Scientist: The target is bacteriophage replication gene A protein (GPA), from Bacteroidota.

Target sequence: MKYEKVNDFLKIINKGKSTLYRFYRKNEYLYFETKKLKHKRLIPETHAKYFNSELMHEENKVLNQKNQSMRNLIDCLVDKDSLQARLWYMDWTYFFTVAYKYERNKKSCFKMMHGCYDYLIGKYGIETDIRLFFTTEPFANRKGYHNHFALYVSNTKLHDEVVKAIQSYFSFDRVDYGKYDKYQAGVFYMSKEGLVNEDWDLLGNNLSDKNMNDESNTNN

Starting minibinder: MSAFSPFELLRELLEALGVDPDDPAAIMEALRRIAEAGDLEFYERDGKVGVRVRLPDAEVRVERRRR

This is the structural model for those sequences.
Amino acid sequence: MKYEKVNDFLKIINKGKSTLYRFYRKNEYLYFETKKLKHKRLIPETHAKYFNSELMHEENKVLNQKNQSMRNLIDCLVDKDSLQARLWYMDWTYFFTVAYKYERNKKSCFKMMHGCYDYLIGKYGIETDIRLFFTTEPFANRKGYHNHFALYVSNTKLHDEVVKAIQSYFSFDRVDYGKYDKYQAGVFYMSKEGLVNEDWDLLGNNLSDKNMNDESNTNN
Amino acid sequence: MSAFSPFELLRELLEALGVDPDDPAAIMEALRRIAEAGDLEFYERDGKVGVRVRLPDAEVRVERRRR
């Protein structure tokens, strides 16, 4: 904590000494943060904010925004009609990002995501439940679209195999992934602005019946 | 994680309430109680950030040191 001599501090706040000490009489907890040396009292530099109404207002505004953000999250998560909440409560294994080597439009991205899902079901659908939620988003710095998706794989013995299969399916593309954590950004961020039918889909062999698999579905 | 992350603070708040953070039904019930009757206050002081939740029959606090 940086300190100022009283006279230097008074110049910083543009106030008289009596004003400063009236403030301390009303706020004794702040007075106890000051330091007495032999000849001088030292004032913490941070005490200047109490003489600047704009700084006090900004701190209160930031605290109120954080409170409202936390309240808004809780209200969203208890809303039974919210797709964001339903997706958040689901169990997920991995979070993936696919940056395509060649430019793709929304329809091509959609076909790639369905193709990836069909590929995984064809290889593993008898042995595990698989669920895939994806969004299609434009690149910030280039033309075309890319995908984020969350993946659930119930059979833990297949986790590494499924990751390798996905990397092989997108062998010409950049694939990044990590373990899913619902207490970090992920599915909630993917759905935070609402969902448009053409920009997302939820796929799975466990959405209504557990362990259902039909090889004829993967040949379409 | 940032001490400002609402999701990280949510996890710690649930744990302080004795709620399994991986049990969806328990999470939903706890959050419903907070949404309906809770007094929720985010605060920063003395180099710490935290959240306080006051319910009709309980009060919990979660604090972390600021980065």

All structures and binding effects here are computed predictions, not measurements.

The first round makes the binder swaps P24M, M28I and R32L. P24 rests on target Y89, M28 on target V78 and Y89, and R32 sits near the like-charged target K80. What happens to binding?

Colleague: Predicted binding drops sharply, and no reliable bound arrangement emerges. Removing a repulsion should help in principle, so altering helix 2 may cost more than it saves, but no single swap can be blamed.

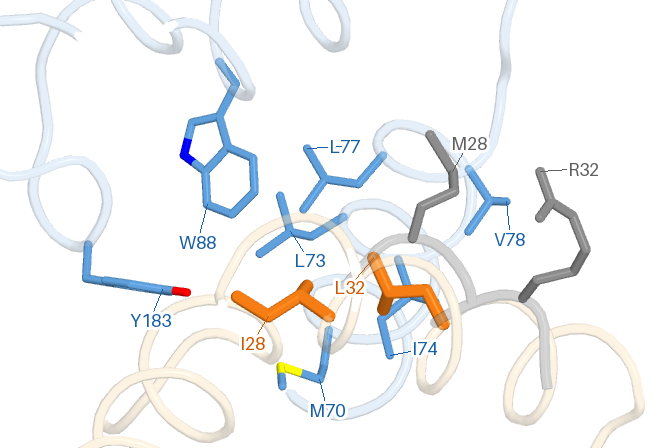
M28I and R32L overlaid on the earlier pose near target I74, L77, V78 and W88, with old side chains gray, new ones orange and target residues blue. Dashes in these pictures mark polar contacts in a single prediction; the description keeps to bonds found in a majority of the models.

Scientist: Do L31A and F42L weaken or strengthen the starting design's grip? L31 lies against target I74 and L77, and F42, on strand 1, against target K66 and N67.

Colleague: They greatly weaken the predicted grip and leave the binder's placement uncertain. Both side chains shrink, which probably leaves two patches of the interface underfilled.

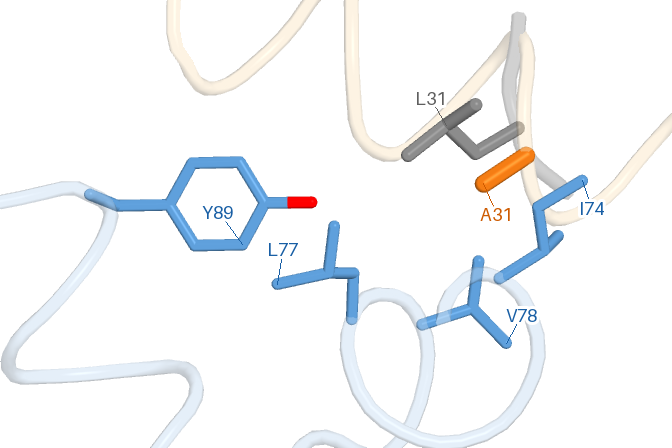
L31A overlaid on the earlier pose, with target I74, L77, V78 and Y89.

Scientist: Should I expect L9V, E41K and F42L to leave binding intact, or change it? L9 contacts target M70, E41 grazes target N67, and F42 covers target K66 and N67.

Colleague: Expect a large change for the worse, with no dependable pose. F42L appears in both this round and the previous one, suggesting that the aromatic ring matters, though it is never changed alone. The starting design remains the current lead.

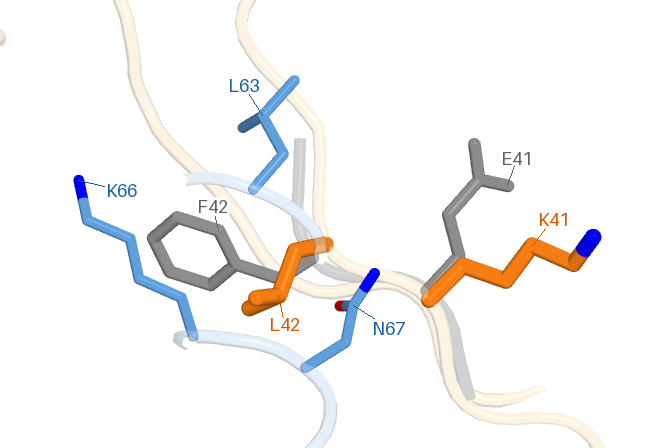
F42L and E41K overlaid on the earlier pose, with target L63, K66 and N67.

Scientist: Is the version with A3L, M28F and F42Y a better binder than the current lead? A3 has no steady contact, M28 meets target V78 and Y89, and F42 meets target K66 and N67.

Colleague: Yes, it is predicted to be better, and all three swaps carry forward. F28 keeps both partners and adds target K80. Y42 adds target L63 and a backbone hydrogen bond with target N67, while L3 has no steady partner. Elsewhere, binder F4 gains target M70 and binder F7 gains target Y189, though binder I34 loses its backbone hydrogen bond to target R71. The two new aromatic side chains plausibly cover the surface more fully, but their contributions can't be separated.

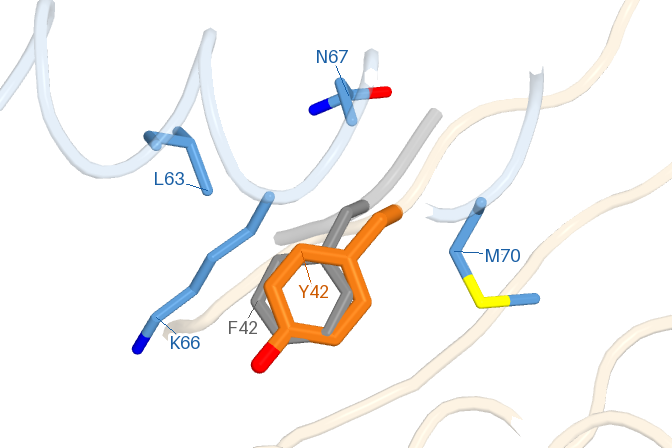
F42Y with target L63, K66, N67 and M70.

Scientist: What happens when E8L and E44M go into this new lead? E8 only brushes target Y183, while E44 rests on target L63 and forms a salt bridge with target K66.

Colleague: Modelled binding decreases, so neither is kept. M44 still meets target L63 but cannot pair with the lysine's charge, and L8 stays peripheral. Binder L10 and L40 gain target M70 as binder F4 loses it, and binder A35 gains target V78. The missing salt bridge may outweigh that extra packing.

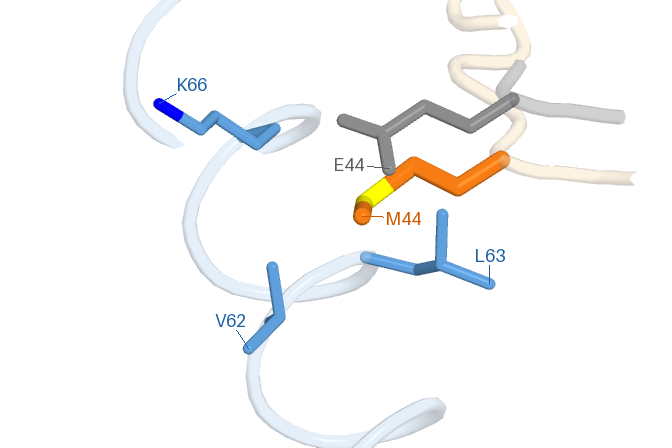
E44M with target V62, L63 and K66.

Scientist: Do R32L, Y43H and D46E tighten or loosen the grip? R32 skims target V78, Y43 has no consistent partner, and D46, in a loop, just reaches target Y29.

Colleague: They loosen the predicted grip severely, and no convincing complex emerges. Such faint original contacts don't explain a loss this large.

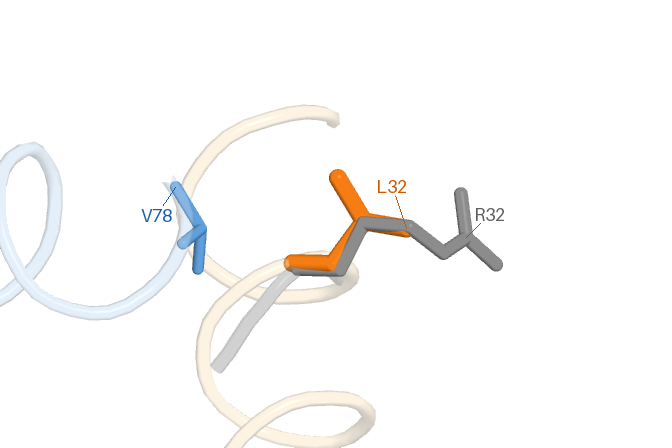
R32L overlaid on the earlier pose beside target V78.

Scientist: Would R32V and I34L leave binding intact? Both are in helix 2, where R32 lightly touches target V78 and I34 lightly touches target I74.

Colleague: No, expect it to be far worse, with the placement unresolved. All three variants with a hydrophobic replacement for R32 fare badly. The arginine may support the binder's own helix, but other swaps accompany it each time.

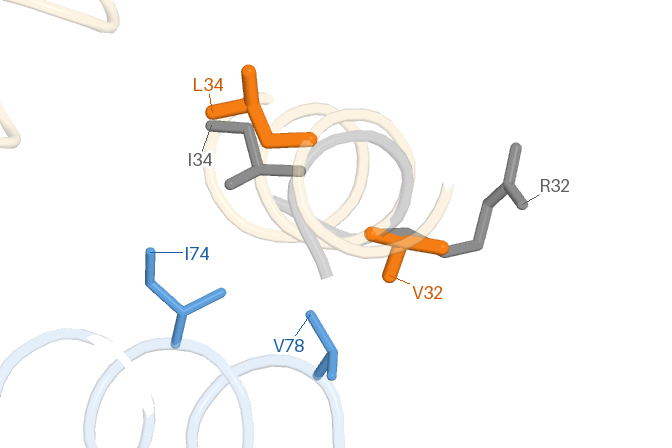
R32V and I34L overlaid on the earlier pose, with target I74 and V78.

Scientist: Does the version with L10F, F28W and V51D bind better than the current lead? L10 contacts target Y183, F28 contacts target V78, K80 and Y89, and V51, on strand 2, grazes target M70.

Colleague: No, it is predicted to be much poorer. F10 adds target M70, L73, L77 and W88, W28 adds a hydrogen bond to the backbone of target V78, and D51 has no steady contact. But the binder shifts, and its Y42 loses target L63 and K66. The bulkier rings may wedge it out of position, or the aspartate may disturb its fold. Local gains can come at a cost elsewhere.

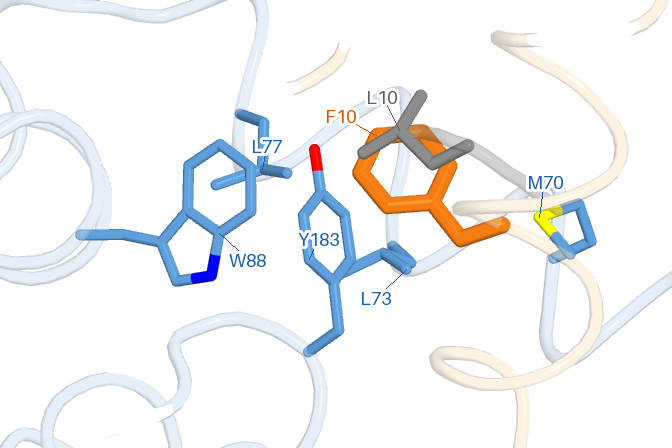
L10F with target M70, L73, L77, W88 and Y183.

Scientist: What do L10M and Y42S do to binding? L10 leans on target Y183, and Y42 spans target L63, K66 and N67, with a backbone hydrogen bond to the last.

Colleague: Computed binding falls steeply, without a trustworthy pose. Serine keeps a hydroxyl but lacks tyrosine's broad face, which fits a need for a ring at binder position 42. L10M may contribute too.

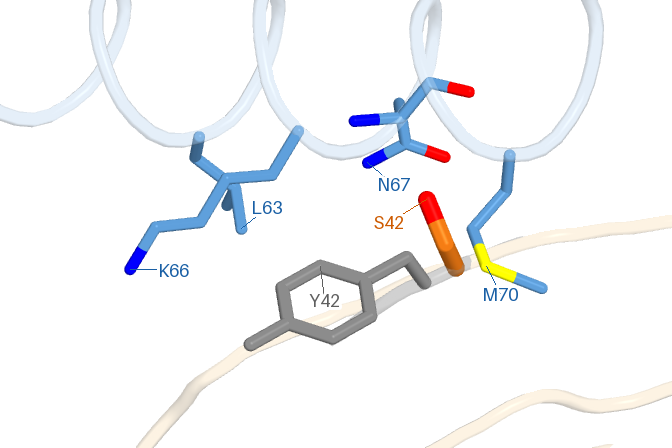
Y42S overlaid on the earlier pose, with target L63, K66, N67 and M70.

Scientist: Do L14F, P21V and A35E weaken or strengthen the hold? L14 and P21 both contact target Y183, P21 also through a backbone hydrogen bond. A35 sits at the edge of target I74, D75 and V78.

Colleague: They weaken the predicted hold. F14 and V21 preserve their contacts, but binder L10 loses target Y183, while binder L40 gains target M70. E35 presses against target I74 and V78, bringing its negative charge close to target D75. That repulsion is a plausible cost.

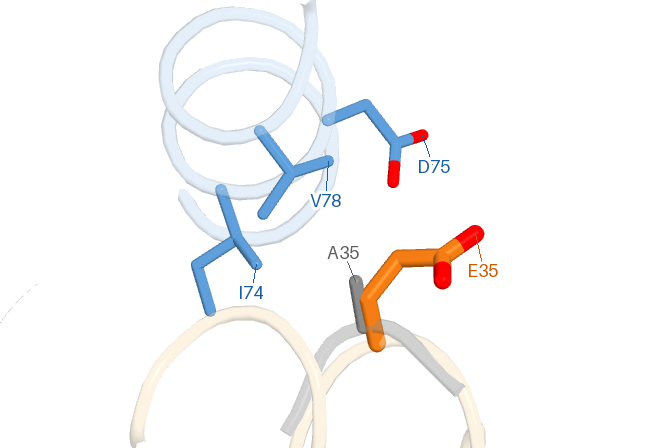
A35E with target I74, D75 and V78.

Scientist: Should I expect E8Q, L10N and I27L to change binding? E8 brushes target Y183, L10 rests on that same ring, and I27 lies against target W88 and Y89.

Colleague: Expect a marked change for the worse, with no well-defined complex. A polar asparagine probably suits those aromatic surroundings poorly. Variants with phenylalanine or methionine at binder position 10 also lose, so leucine's shape may matter, though no round isolates it.

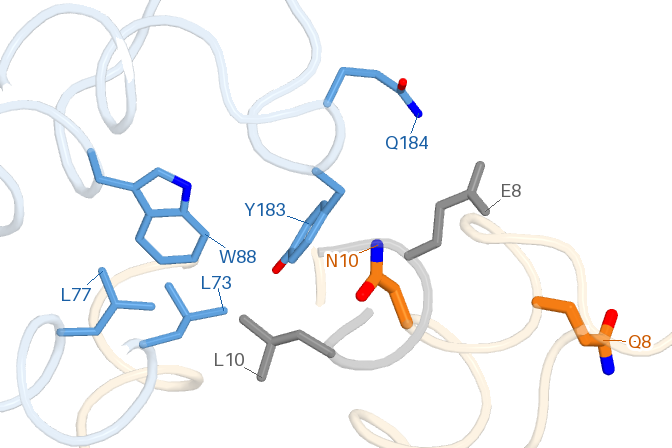
L10N and E8Q overlaid on the earlier pose, with target L73, L77, W88 and Y183.

Scientist: Is the version with F7Q, R11L and Y42F better than the current lead? F7 nestles among target L73, W88, Y183, A185, F188 and Y189. R11 lies on target Y183, and Y42 on target L63, K66 and N67.

Colleague: No, it is a far poorer binder in the predictions and can't be placed reliably. Phenylalanine at position 42 is compatible with the starting complex, so suspicion falls more on helix 1, especially on taking F7 out of its hydrophobic pocket.

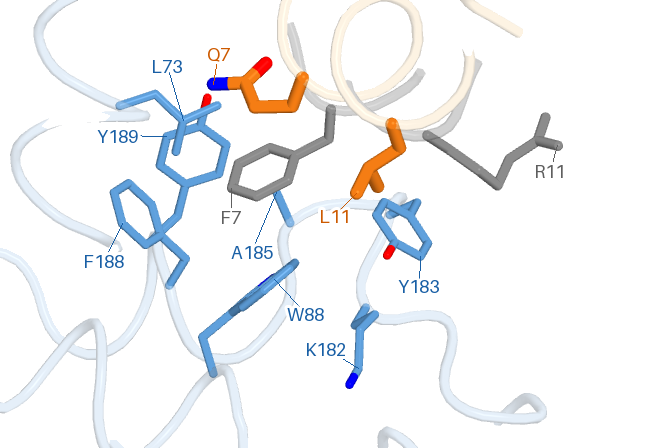
F7Q and R11L overlaid on the earlier pose, with target L73, W88, Y183, F188 and Y189.

Scientist: What happens with I34M and D46E? I34 makes only glancing contact with target I74, as does D46 with target Y29.

Colleague: Predicted binding decreases greatly, and the pose is uncertain. The contacts offer no explanation for two such conservative swaps.

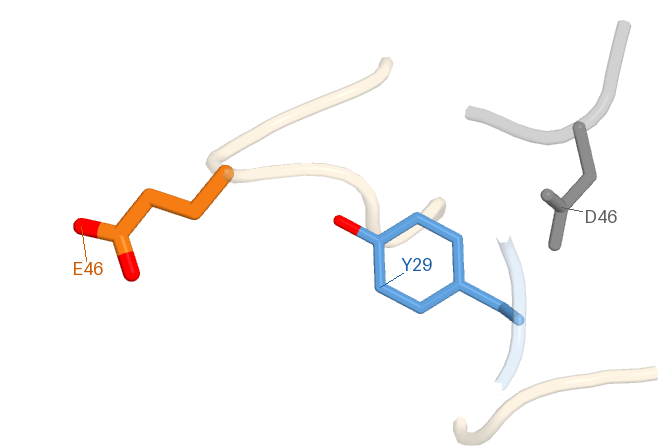
D46E overlaid on the earlier pose beside target Y29.

Scientist: Do P6A and I27S weaken or strengthen the grip? P6, in helix 1, contacts target L73, and I27, in helix 2, contacts target W88 and Y89.

Colleague: They strengthen the predicted grip, and both join the current lead. A6 only grazes target M70 and L73, and S27 only grazes target Y89 and Y183. Binder F4 moves from target K66 and M70 to target Q184 and A185, binder M1 picks up target K66, and binder F7 loses target Y189. Replacing proline may let the start of helix 1 settle differently, or serine may relieve crowding, but neither swap is tried alone.

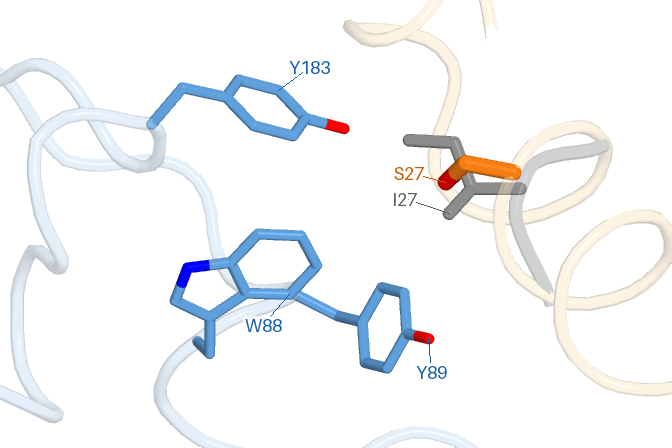
I27S with target W88, Y89 and Y183.

Scientist: Would F4E, D22E and Y43F leave binding intact, or change it? F4 now rests on target Q184, A185 and Y189, D22 skims target K182 and Y183, and Y43 has no steady partner.

Colleague: Predicted binding stays about the same, and the current lead stands. E4 keeps only light contacts, E22 and F43 remain peripheral, and binder V51 gains target M70. The ring at binder position 4 seems dispensable, unless the other changes compensate.

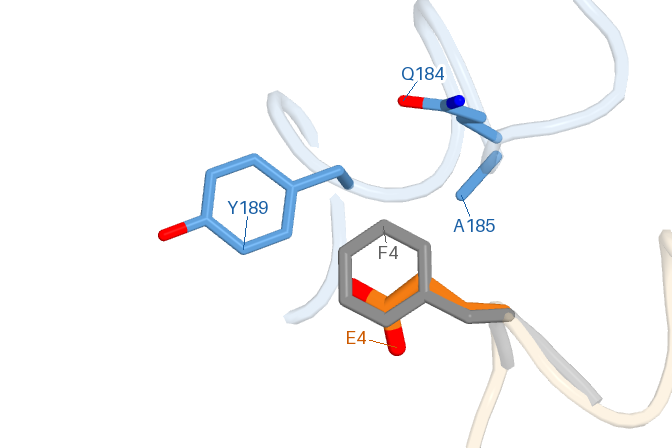
F4E with target Q184, A185 and Y189.

Scientist: Which design is best overall?

Colleague: The one carrying A3L, P6A, I27S, M28F and F42Y. It is predicted to bind far better than the start, and its interface is modelled with confidence.

Its sequence is: MSLFSAFELLRELLEALGVDPDDPAASFEALRRIAEAGDLEYYERDGKVGVRVRLPDAEVRVERRRR

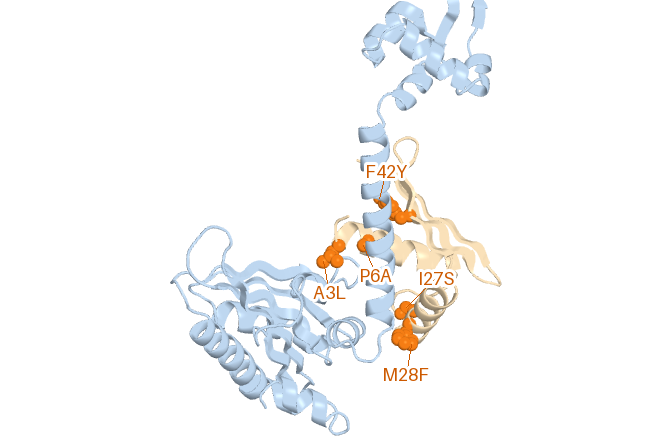
The whole final complex, with the target pale blue, the binder pale orange and side chains that differ from the start as orange spheres.

Scientist: What does this target want from a binder?

Colleague: The predictions favor a hydrophobic center with polar contacts around it. On helix 1, that means aromatic F7 among target L73, W88, Y183 and F188, with leucines at 10 and 14 against target Y183. On helix 2, they favor F28 across target V78 and Y89, and L31 against target I74 and L77. Strand 1 is best served by Y42 along target L63, K66 and N67. At the rim, binder E44 and R11 form salt bridges with target K66 and D181, while the backbones of binder P21 and G38 hydrogen-bond to target Y183 and R71. Small residues at binder positions 6 and 27 are favored as a pair.

Because the swaps come in groups, the cautions are inferences. On the binder, the predictions argue against losing the rings at 7 and 42, shrinking L31, replacing L10, enlarging 10 and 28 together, making R32 hydrophobic, neutralizing E44, or placing an acid beside target D75.